Side-chain replacements in an antibody Fv against a Bacteroidales pyrophosphokinase

The target is 2-amino-4-hydroxy-6-hydroxymethyldihydropteridine pyrophosphokinase from Bacteroidales, an enzyme of folate biosynthesis.

Target sequence: MVYYINIGSNLGNRLMNLTRAVSAIEKKFGWFELSHHIESEPWGFDSKNRFLNVGMAFISEMQPMEVLAALQEIEASINTEKHRNPDGSYKDRVLDIDIMDVEGIIMDTPELTIPHPHLNDRPFFLEPYNELKNLINNNSL

Starting Fv sequences: VH: QVQLVQSGAEVKKPGSSVKVSCKASGGSFSDYLMHWVRQAPGQGLEWIGRIRPKYGSTNYNQKFKGRATITADKSTSTAYMELSSLRSEDTAVYYCARDLTILGLGLGYWGQGTLVTVSS VL: QIQLTQSPSSLSASVGDRVTITCSASSSVRFMYWYQQKPGKAPKAWIYYTNTLASGVPSRFSGSGSGTDYTLTISSLQPEDFATYYCQQNSGDIYTFGGGTKVEIK

In silico complex, binder last:
Amino acid sequence: MVYYINIGSNLGNRLMNLTRAVSAIEKKFGWFELSHHIESEPWGFDSKNRFLNVGMAFISEMQPMEVLAALQEIEASINTEKHRNPDGSYKDRVLDIDIMDVEGIIMDTPELTIPHPHLNDRPFFLEPYNELKNLINNNSL
Amino acid sequence: QVQLVQSGAEVKKPGSSVKVSCKASGGSFSDYLMHWVRQAPGQGLEWIGRIRPKYGSTNYNQKFKGRATITADKSTSTAYMELSSLRSEDTAVYYCARDLTILGLGLGYWGQGTLVTVSS
Amino acid sequence: QIQLTQSPSSLSASVGDRVTITCSASSSVRFMYWYQQKPGKAPKAWIYYTNTLASGVPSRFSGSGSGTDYTLTISSLQPEDFATYYCQQNSGDIYTFGGGTKVEIK
Repeated sequence: MVYYINIGSNLGNRLMNLTRAVSAIEKKFGWFELSHHIESEPWGFDSKNRFLNVGMAFISEMQPMEVLAALQEIEASINTEKHRNPDGSYKDRVLDIDIMDVEGIIMDTPELTIPHPHLNDRPFFLEPYNELKNLINNNSL
Repeated sequence: QVQLVQSGAEVKKPGSSVKVSCKASGGSFSDYLMHWVRQAPGQGLEWIGRIRPKYGSTNYNQKFKGRATITADKSTSTAYMELSSLRSEDTAVYYCARDLTILGLGLGYWGQGTLVTVSS
Repeated sequence: QIQLTQSPSSLSASVGDRVTITCSASSSVRFMYWYQQKPGKAPKAWIYYTNTLASGVPSRFSGSGSGTDYTLTISSLQPEDFATYYCQQNSGDIYTFGGGTKVEIK
């Protein structure tokens, strides 16, 4: 199955954070392709920091929930700083990893919705996703 | 210190093909995009296409799709660009260029260029 | 594919002058990249993703812009800066270059 993910960072050295995530995901799943990165305004207006986002595709025979768990481990390992305010609320994350789509899969569970519910209304998801789809359709896997 | 060393100049007749090589050294090869860019005499830069050598995935400028073929040999750290059905308008210096990082942050490293002359 | 129009195509300037080169995209792009090329040489990466100088590029160079309009600025032109400068974009994994701006000695 081809997995299409989005990797975002809005804190610290954003490009290094994206590079670390790509490297960790490649170590876990092997094959990959990338979109070019884009910069965007904060989603939801709770943050003032601009995001850098990159799309990444990889192939795995693991089930979507198992892949989600692996991606969450990678996300946590890069998010070494605490991401909570003293009052218990969340801060901006160093890194966010989202599953945008999985080839041939439709899911709608509390833990995971495939395709991502905001795939078509977030340009920083849709543009990288379309770049990856075109790249993969042009190449034999 | 990444270095890209290209094959030597070539003179070709119209209708033939040319295959230019680009050997990488001094850094990782397979994970990084390798691009081919050409420059006709007195003209600007024109992107032909690119490859990720590790997986062989390619993308091309539509102008060259069907005539250009980009390949890579991981065992020799060498990328290739073959252009078929040559015309006099294909006379140019052909460059290989590697992205700075795996994220594709611009064409950070360039070969010395290979002059291809297409004449009768 | 996205077309890039550089302006001016050439300019003459003296050492010490402030130089501004523009690059206009036919539709919105996320980042602009810039390359310096001297005669007989391969291009060199000069500015990455709009405003980040490549290693070794002097601080008199700067890049800015967003959407369709981008600039490269040299605050005080030096003898080694006489070259041709190209802008480049890569939206959708399709790379296009501007036509170049030749900076010449006045």

The site centres on a target loop running from Gly30 to His37, with strand residues Ile38, Glu39 and Leu52 nearby. Helices contribute a largely nonpolar patch (Leu15, Leu18, Thr19 and Val22), as well as Glu26, Glu127, Glu131, Leu135 and Asn139. All structures and binding effects described here are computed predictions, not laboratory measurements.

Binder residues are labelled VH or VL and numbered sequentially along each chain, while unlabelled residues belong to the target. In the starting model, VH Arg50 and VH Arg52 form salt bridges with Glu33, and VH Lys54 pairs with Glu26. CDR-H3 covers the nonpolar patch, and VL lies along His36 to Glu39. Each trial is compared with the incumbent, the best design so far.

1. VH p.Asp31Asn / VH p.Arg52Lys / VL p.Phe31Asp is predicted to be severely damaging. In the incumbent, VH Asp31 sits near the like-charged Glu26, VH Arg52 pairs with Glu33, and VL Phe31 in CDR-L1 rests against His37, Ile38 and Glu39. The variant cannot be placed reliably, so its contacts are unknown. Trading an aromatic ring for a carboxylate beside Glu39 is a plausible cause, although the replacements cannot be separated.

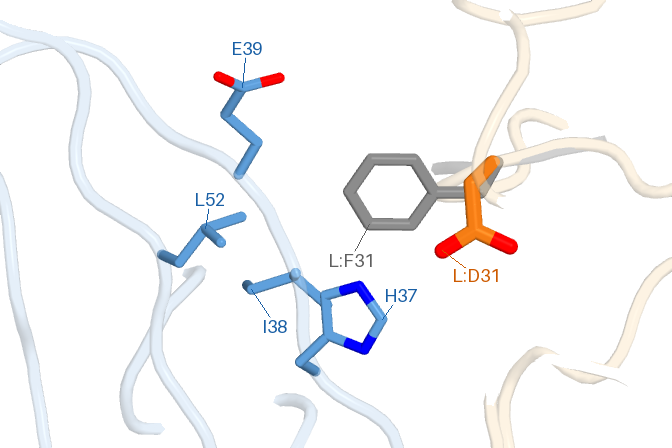
VL p.Phe31Asp is overlaid on the incumbent's pose near His37, Ile38, Glu39 and Leu52, with the old side chain gray, the new one orange and target residues blue. Throughout, dashed lines are the polar contacts of just the one model drawn; the text goes by what most predictions agree on, which may be fewer bonds.

2. The pair VH p.Tyr55Ile / VL p.Asn90Asp is predicted to be advantageous and gives a new incumbent. In CDR-H2, VH Tyr55 touches Trp31 and Phe32 and hydrogen-bonds to the Gly30 backbone, whereas isoleucine lies against Trp31 and Glu33. VH Lys54 now bonds to Gly30 and VH Asp31 reaches Phe32, though VH Arg50 leaves Leu135 and VH Ser57 loses its packing against Glu33. VL position 90 in CDR-L3 contacts His36 both before and after. Neighbours seem to compensate for the tyrosine, but the contacts do not clearly explain the gain.

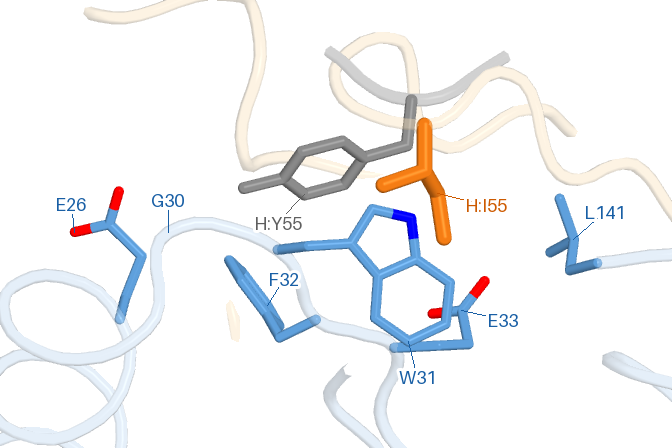
VH p.Tyr55Ile is shown with Glu26, Gly30, Trp31, Phe32 and Glu33.

3. For VH p.Arg52His / VH p.Leu105Trp, the predicted effect is strongly damaging. The incumbent's VH Arg52 lies against Phe32 and pairs with Glu33, while VH Leu105 in CDR-H3 touches Leu15. No dependable arrangement emerges for the variant. Histidine is shorter than arginine and mostly neutral, and tryptophan is much bulkier than leucine, so lost charge and crowding are both possible explanations.

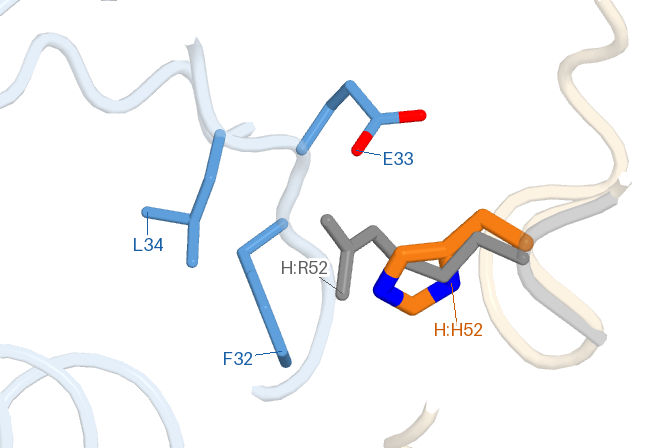
VH p.Arg52His is superimposed on the incumbent's pose beside Phe32, Glu33 and Leu34.

4. VH p.Gly56Tyr / VL p.Gly92Ser is predicted to be highly damaging. These glycines, in CDR-H2 and CDR-L3, only graze Asn139 and Glu131 respectively, and the variant's position on the target is uncertain. Such faint contacts do not explain the result. Glycine fits tight spaces and unusual backbone angles, so either residue may matter for loop shape.

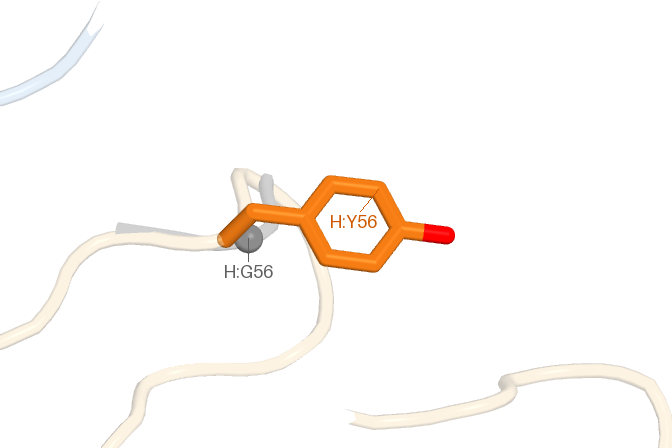
VH p.Gly56Tyr is shown with no target residue close enough to draw.

5. Together, VH p.Asp31Thr / VH p.Ser57Asp / VH p.Leu103Val are predicted to be severely damaging. Beforehand, VH Asp31 touches Phe32, VH Ser57 hydrogen-bonds to Glu33 and contacts Asn139, and VH Leu103 rests on Leu18 and Thr19. The variant yields no trustworthy complex. An aspartate in place of a hydrogen-bond partner of Glu33 could repel that residue, but a joint result does not show that each replacement is harmful.

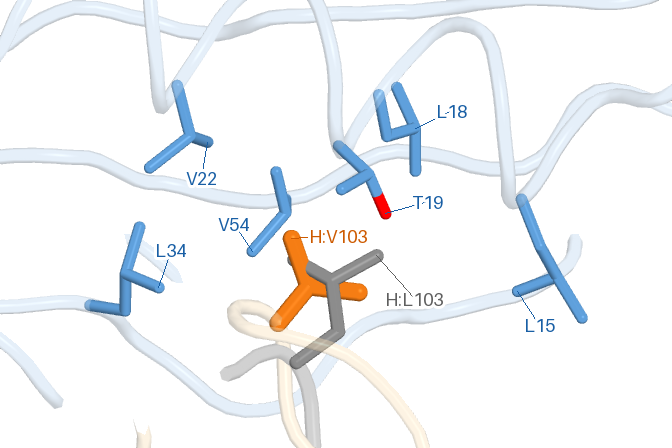
VH p.Leu103Val appears among Leu15, Leu18, Thr19, Val22 and Leu34.

6. VL p.Arg30Phe / VL p.Ser91Thr / VL p.Asp93Ser is predicted to be advantageous, and all three replacements are carried forward. VL Phe30 keeps the arginine's contact with Ile38, and VL Thr91 brushes His36 where serine has no steady partner. VL Asp93 holds a negative charge near Glu131, whereas serine removes that charge and makes a backbone hydrogen bond with the same residue. His36 loses its contacts with VL Asp90, VL position 93 and VL Tyr95, but gains a backbone hydrogen bond with VL Gly92. VH Leu103 also reaches Val22 and His37. Relief of repulsion is a reasonable inference, though it is not isolated here.

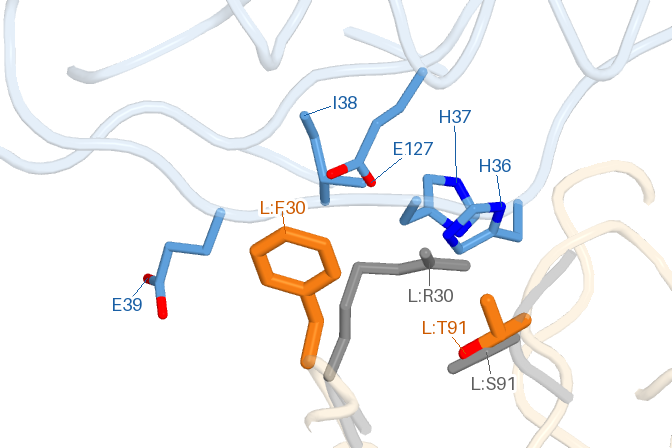
VL p.Arg30Phe / VL p.Ser91Thr is shown with His36, His37, Ile38, Glu39 and Glu127.

7. A strongly damaging effect is predicted for VH p.Arg52Ile / VL p.Tyr49Ser. Isoleucine cannot reproduce the salt bridge from VH Arg52 to Glu33. In CDR-L2, VL Tyr49 spans Leu15, His37 and Leu52 and hydrogen-bonds to His37, covering a surface that is probably too broad for serine. Either loss could matter, and the variant is modelled too uncertainly to show new contacts.

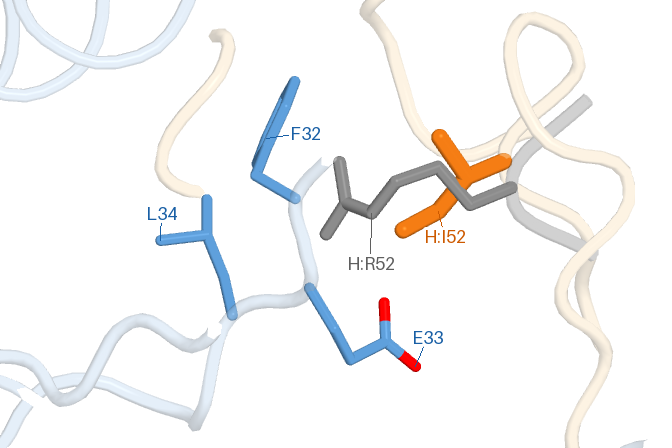
VH p.Arg52Ile is drawn beside Phe32, Glu33 and Leu34.

8. VH p.Arg50Asp / VH p.Asn59Ser / VH p.Leu105Phe is predicted to be very damaging. The salt bridge from VH Arg50 to Glu33 disappears, and the aspartate finds no stable partner. VH Ser59 only skims Leu135, against which the asparagine packs. VH Phe105 keeps Leu15 and adds His37, and VH Ser57 gains Asn139. Charge reversal near Glu33 is the likeliest cause, and the added contacts do not rescue the design.

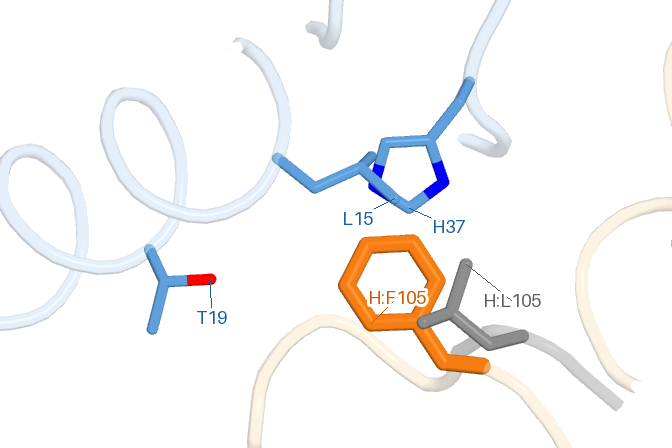
VH p.Leu105Phe is shown with Leu15, Thr19 and His37.

9. The combination VH p.Asp31Phe / VH p.Ile55Met / VH p.Leu103Gln is predicted to be damaging. VH Phe31 in CDR-H1 keeps Phe32 and replaces a like-charge approach to Glu26 with packing. VH Met55 keeps Trp31 and exchanges Glu33 for Phe32. VH Gln103 trades Val22 for Leu34 and hydrogen-bonds to Thr19 and His37, while VH Leu105 gains His37. However, VH Lys54 loses both its salt bridge to Glu26 and its bond to Gly30. That loss, or the cost of putting an amide in a nonpolar patch, may outweigh the gains.

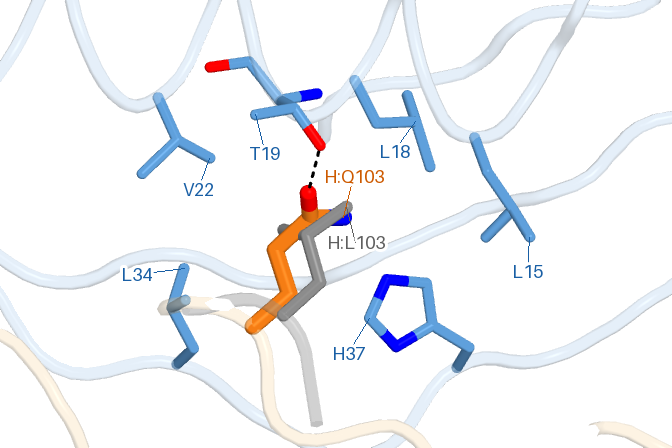
VH p.Leu103Gln appears with Leu15, Leu18, Thr19, Val22, Leu34 and His37.

10. With VH p.Ser57Thr / VL p.Phe31His / VL p.Gly92Asp, the predicted effect is damaging. VH Thr57 preserves the hydrogen bond to Glu33 and adds packing there and on Asn139. VL His31 only brushes His37 and Glu39, whereas phenylalanine lies against both and against Leu52. VL Asp92 gives up the glycine's backbone bond with His36 and brings a negative charge near Glu131. Elsewhere, VH Lys54 releases Gly30 and VH Leu103 leaves Val22. Poorer packing and repulsion on the VL side are plausible causes.

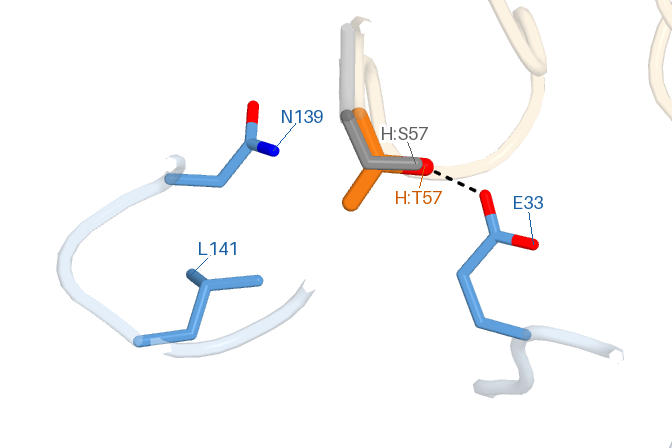
VH p.Ser57Thr is drawn with Glu33, Asn139 and Leu141.

11. VH p.Ser57Tyr / VL p.Phe31Tyr is predicted to be severely damaging. The incumbent uses the small VH Ser57 to bond with Glu33, and VL Phe31 to cover His37, Glu39 and Leu52. The variant has no reliable docking geometry. Serine to tyrosine is much the larger change in volume and may crowd the interface, but the extra hydroxyl at VL position 31 could also contribute.

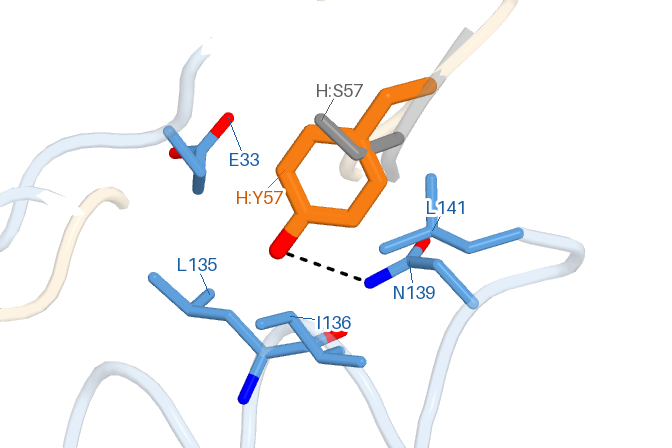
VH p.Ser57Tyr is shown near Glu33, Leu135, Ile136, Asn139 and Leu141.

12. The prediction for VH p.Arg50Val / VH p.Asn59Leu / VL p.Phe30Lys is a strongly damaging effect. The original residues engage Glu33, Leu135 and Ile38 respectively, and the new contacts cannot be assigned with confidence. As in trial 8, the arginine that pairs with Glu33 is removed, which suggests that this salt bridge matters. Both trials also replace VH Asn59, however, so the two positions remain confounded.

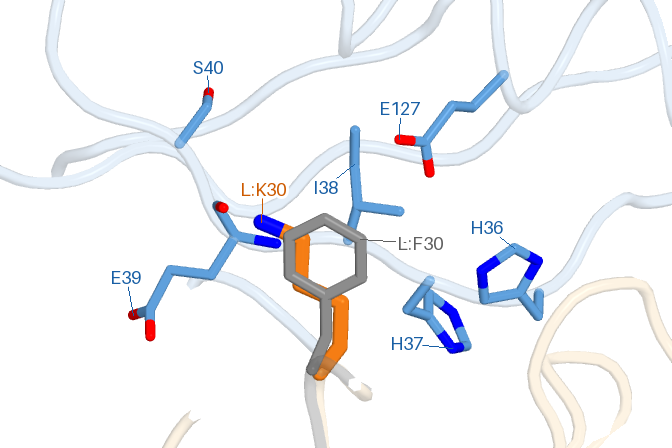
VL p.Phe30Lys is overlaid on the incumbent's pose near His36 to Ser40 and Glu127.

13. VH p.Ser57Asn / VL p.Phe30Val / VL p.Phe31Leu is predicted to be damaging. VH Asn57 touches Glu33 and Asn139 but lacks the serine's hydrogen bond. VL Val30 retains Ile38 and adds Glu39, while VL Leu31 keeps only a glancing contact with His37. VL Tyr49 also leaves Leu52, although VH Leu105 gains His37 and VL Ser93 gains Leu135. Taken with trial 10, this suggests that phenylalanine at VL position 31 covers the strand surface better than smaller side chains do.

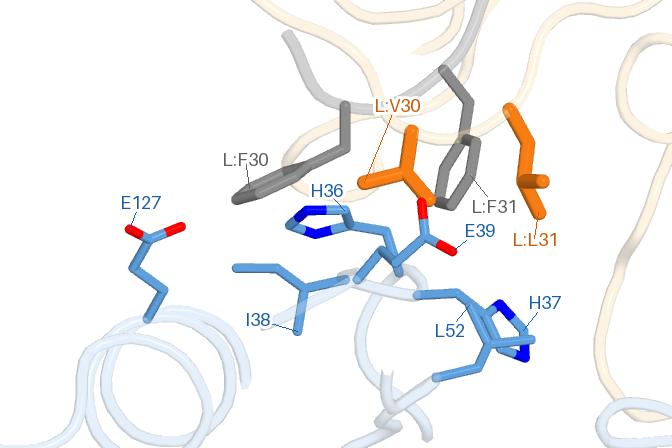
VL p.Phe30Val / VL p.Phe31Leu appears with His36 to Glu39, Leu52 and Glu127.

14. VL p.Phe30Tyr / VL p.Tyr49Phe / VL p.Thr91Ser is predicted to be tolerated, with an essentially neutral effect, and the incumbent stays. VL Tyr30 keeps Ile38, adds Glu39 and Glu127, and hydrogen-bonds to the latter. VL Phe49 retains the ring's packing but loses the hydrogen bond to His37. VL position 91 still grazes His36, and VH Leu103 stops packing against His37. The gains and losses may cancel, or each may simply be small.

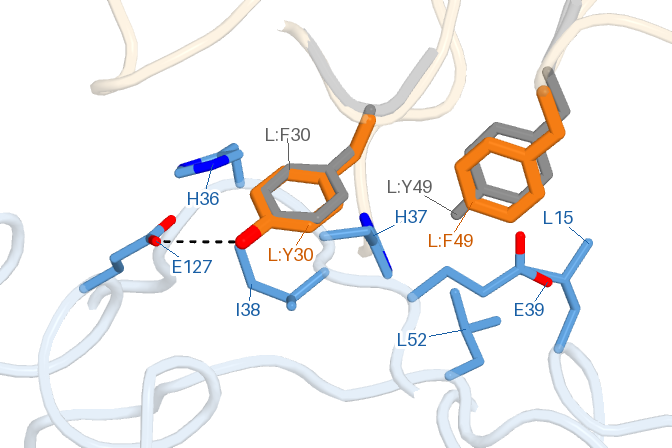
VL p.Phe30Tyr / VL p.Tyr49Phe is shown with Leu15, His36 to Glu39, Leu52 and Glu127.

15. The set VH p.Ile55Tyr / VH p.Leu103Val / VH p.Leu105Ile is predicted to be advantageous and is kept. Where isoleucine touches Trp31 and Glu33, VH Tyr55 lies against Glu26, Gly30, Trp31 and Phe32, hydrogen-bonding to Glu26 and the Gly30 backbone. VH Val103 exchanges Leu18 for Leu34 while keeping Thr19, Val22 and His37, and VH Ile105 stays on Leu15. VH Gly104 gains a backbone bond with His37, and VL Ser93 reaches Leu135. Meanwhile, VH Asp31 leaves Phe32, and VH Arg52 loses its packing and salt bridge with Glu33. The beta-branched residues may seat CDR-H3 better, and the tyrosine may help, but trial 2 improves while removing that tyrosine, so no single replacement earns the credit.

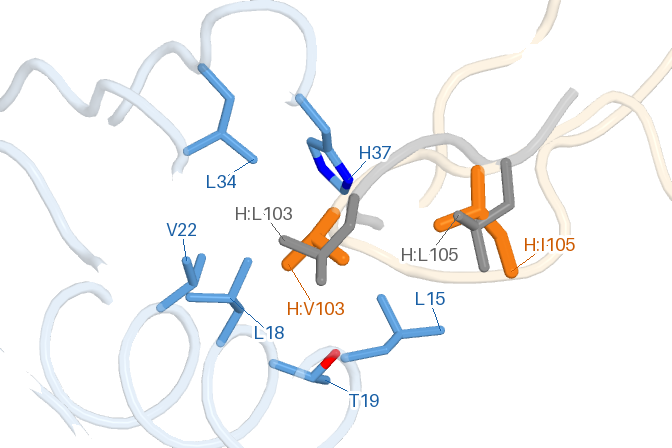
VH p.Leu103Val / VH p.Leu105Ile is drawn with Leu15, Leu18, Thr19, Val22, Leu34 and His37.

The design from trial 15 is the best overall. It has a confidently modelled interface and is predicted to be far better than the start, from which it differs by VH p.Leu103Val / VH p.Leu105Ile / VL p.Arg30Phe / VL p.Asn90Asp / VL p.Ser91Thr / VL p.Asp93Ser.

Final Fv sequences: VH: QVQLVQSGAEVKKPGSSVKVSCKASGGSFSDYLMHWVRQAPGQGLEWIGRIRPKYGSTNYNQKFKGRATITADKSTSTAYMELSSLRSEDTAVYYCARDLTIVGIGLGYWGQGTLVTVSS VL: QIQLTQSPSSLSASVGDRVTITCSASSSVFFMYWYQQKPGKAPKAWIYYTNTLASGVPSRFSGSGSGTDYTLTISSLQPEDFATYYCQQDTGSIYTFGGGTKVEIK

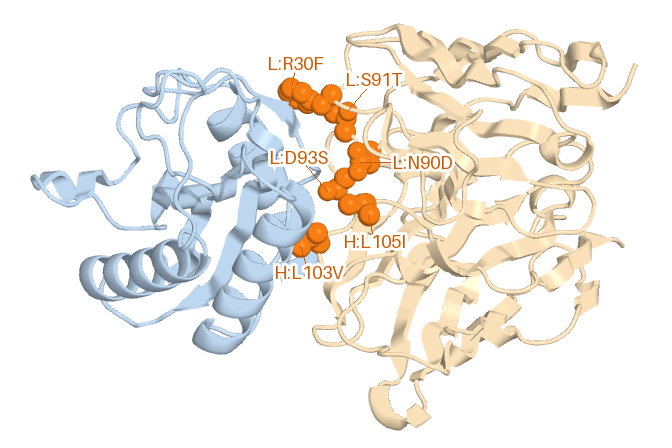
The whole final complex is shown with the target pale blue, the binder pale orange and side chains that differ from the start as orange spheres.

Against this target, the predictions favor a basic CDR-H2, with VH Arg50 facing Glu33 and VH Lys54 facing Glu26. They also favor keeping VH Arg52, although its salt bridge appears dispensable and its packing against Phe32 may matter more. Tyrosine or isoleucine at VH position 55 can cover Trp31. In CDR-H3, aliphatic side chains at VH positions 103 and 105 suit the nonpolar patch while the backbone bonds with His37. On VL, the preferred designs have phenylalanine at position 31, aromatic rings at positions 30 and 49, and a small neutral residue at position 93 beside Glu131.

The predictions disfavor acidic replacements near Glu33, Glu39 or Glu131, large aromatics at VH position 105, and anything bigger in place of VH Gly56, VH Ser57 or VL Gly92. Because every trial combines replacements, each of these preferences is an inference from the series as a whole.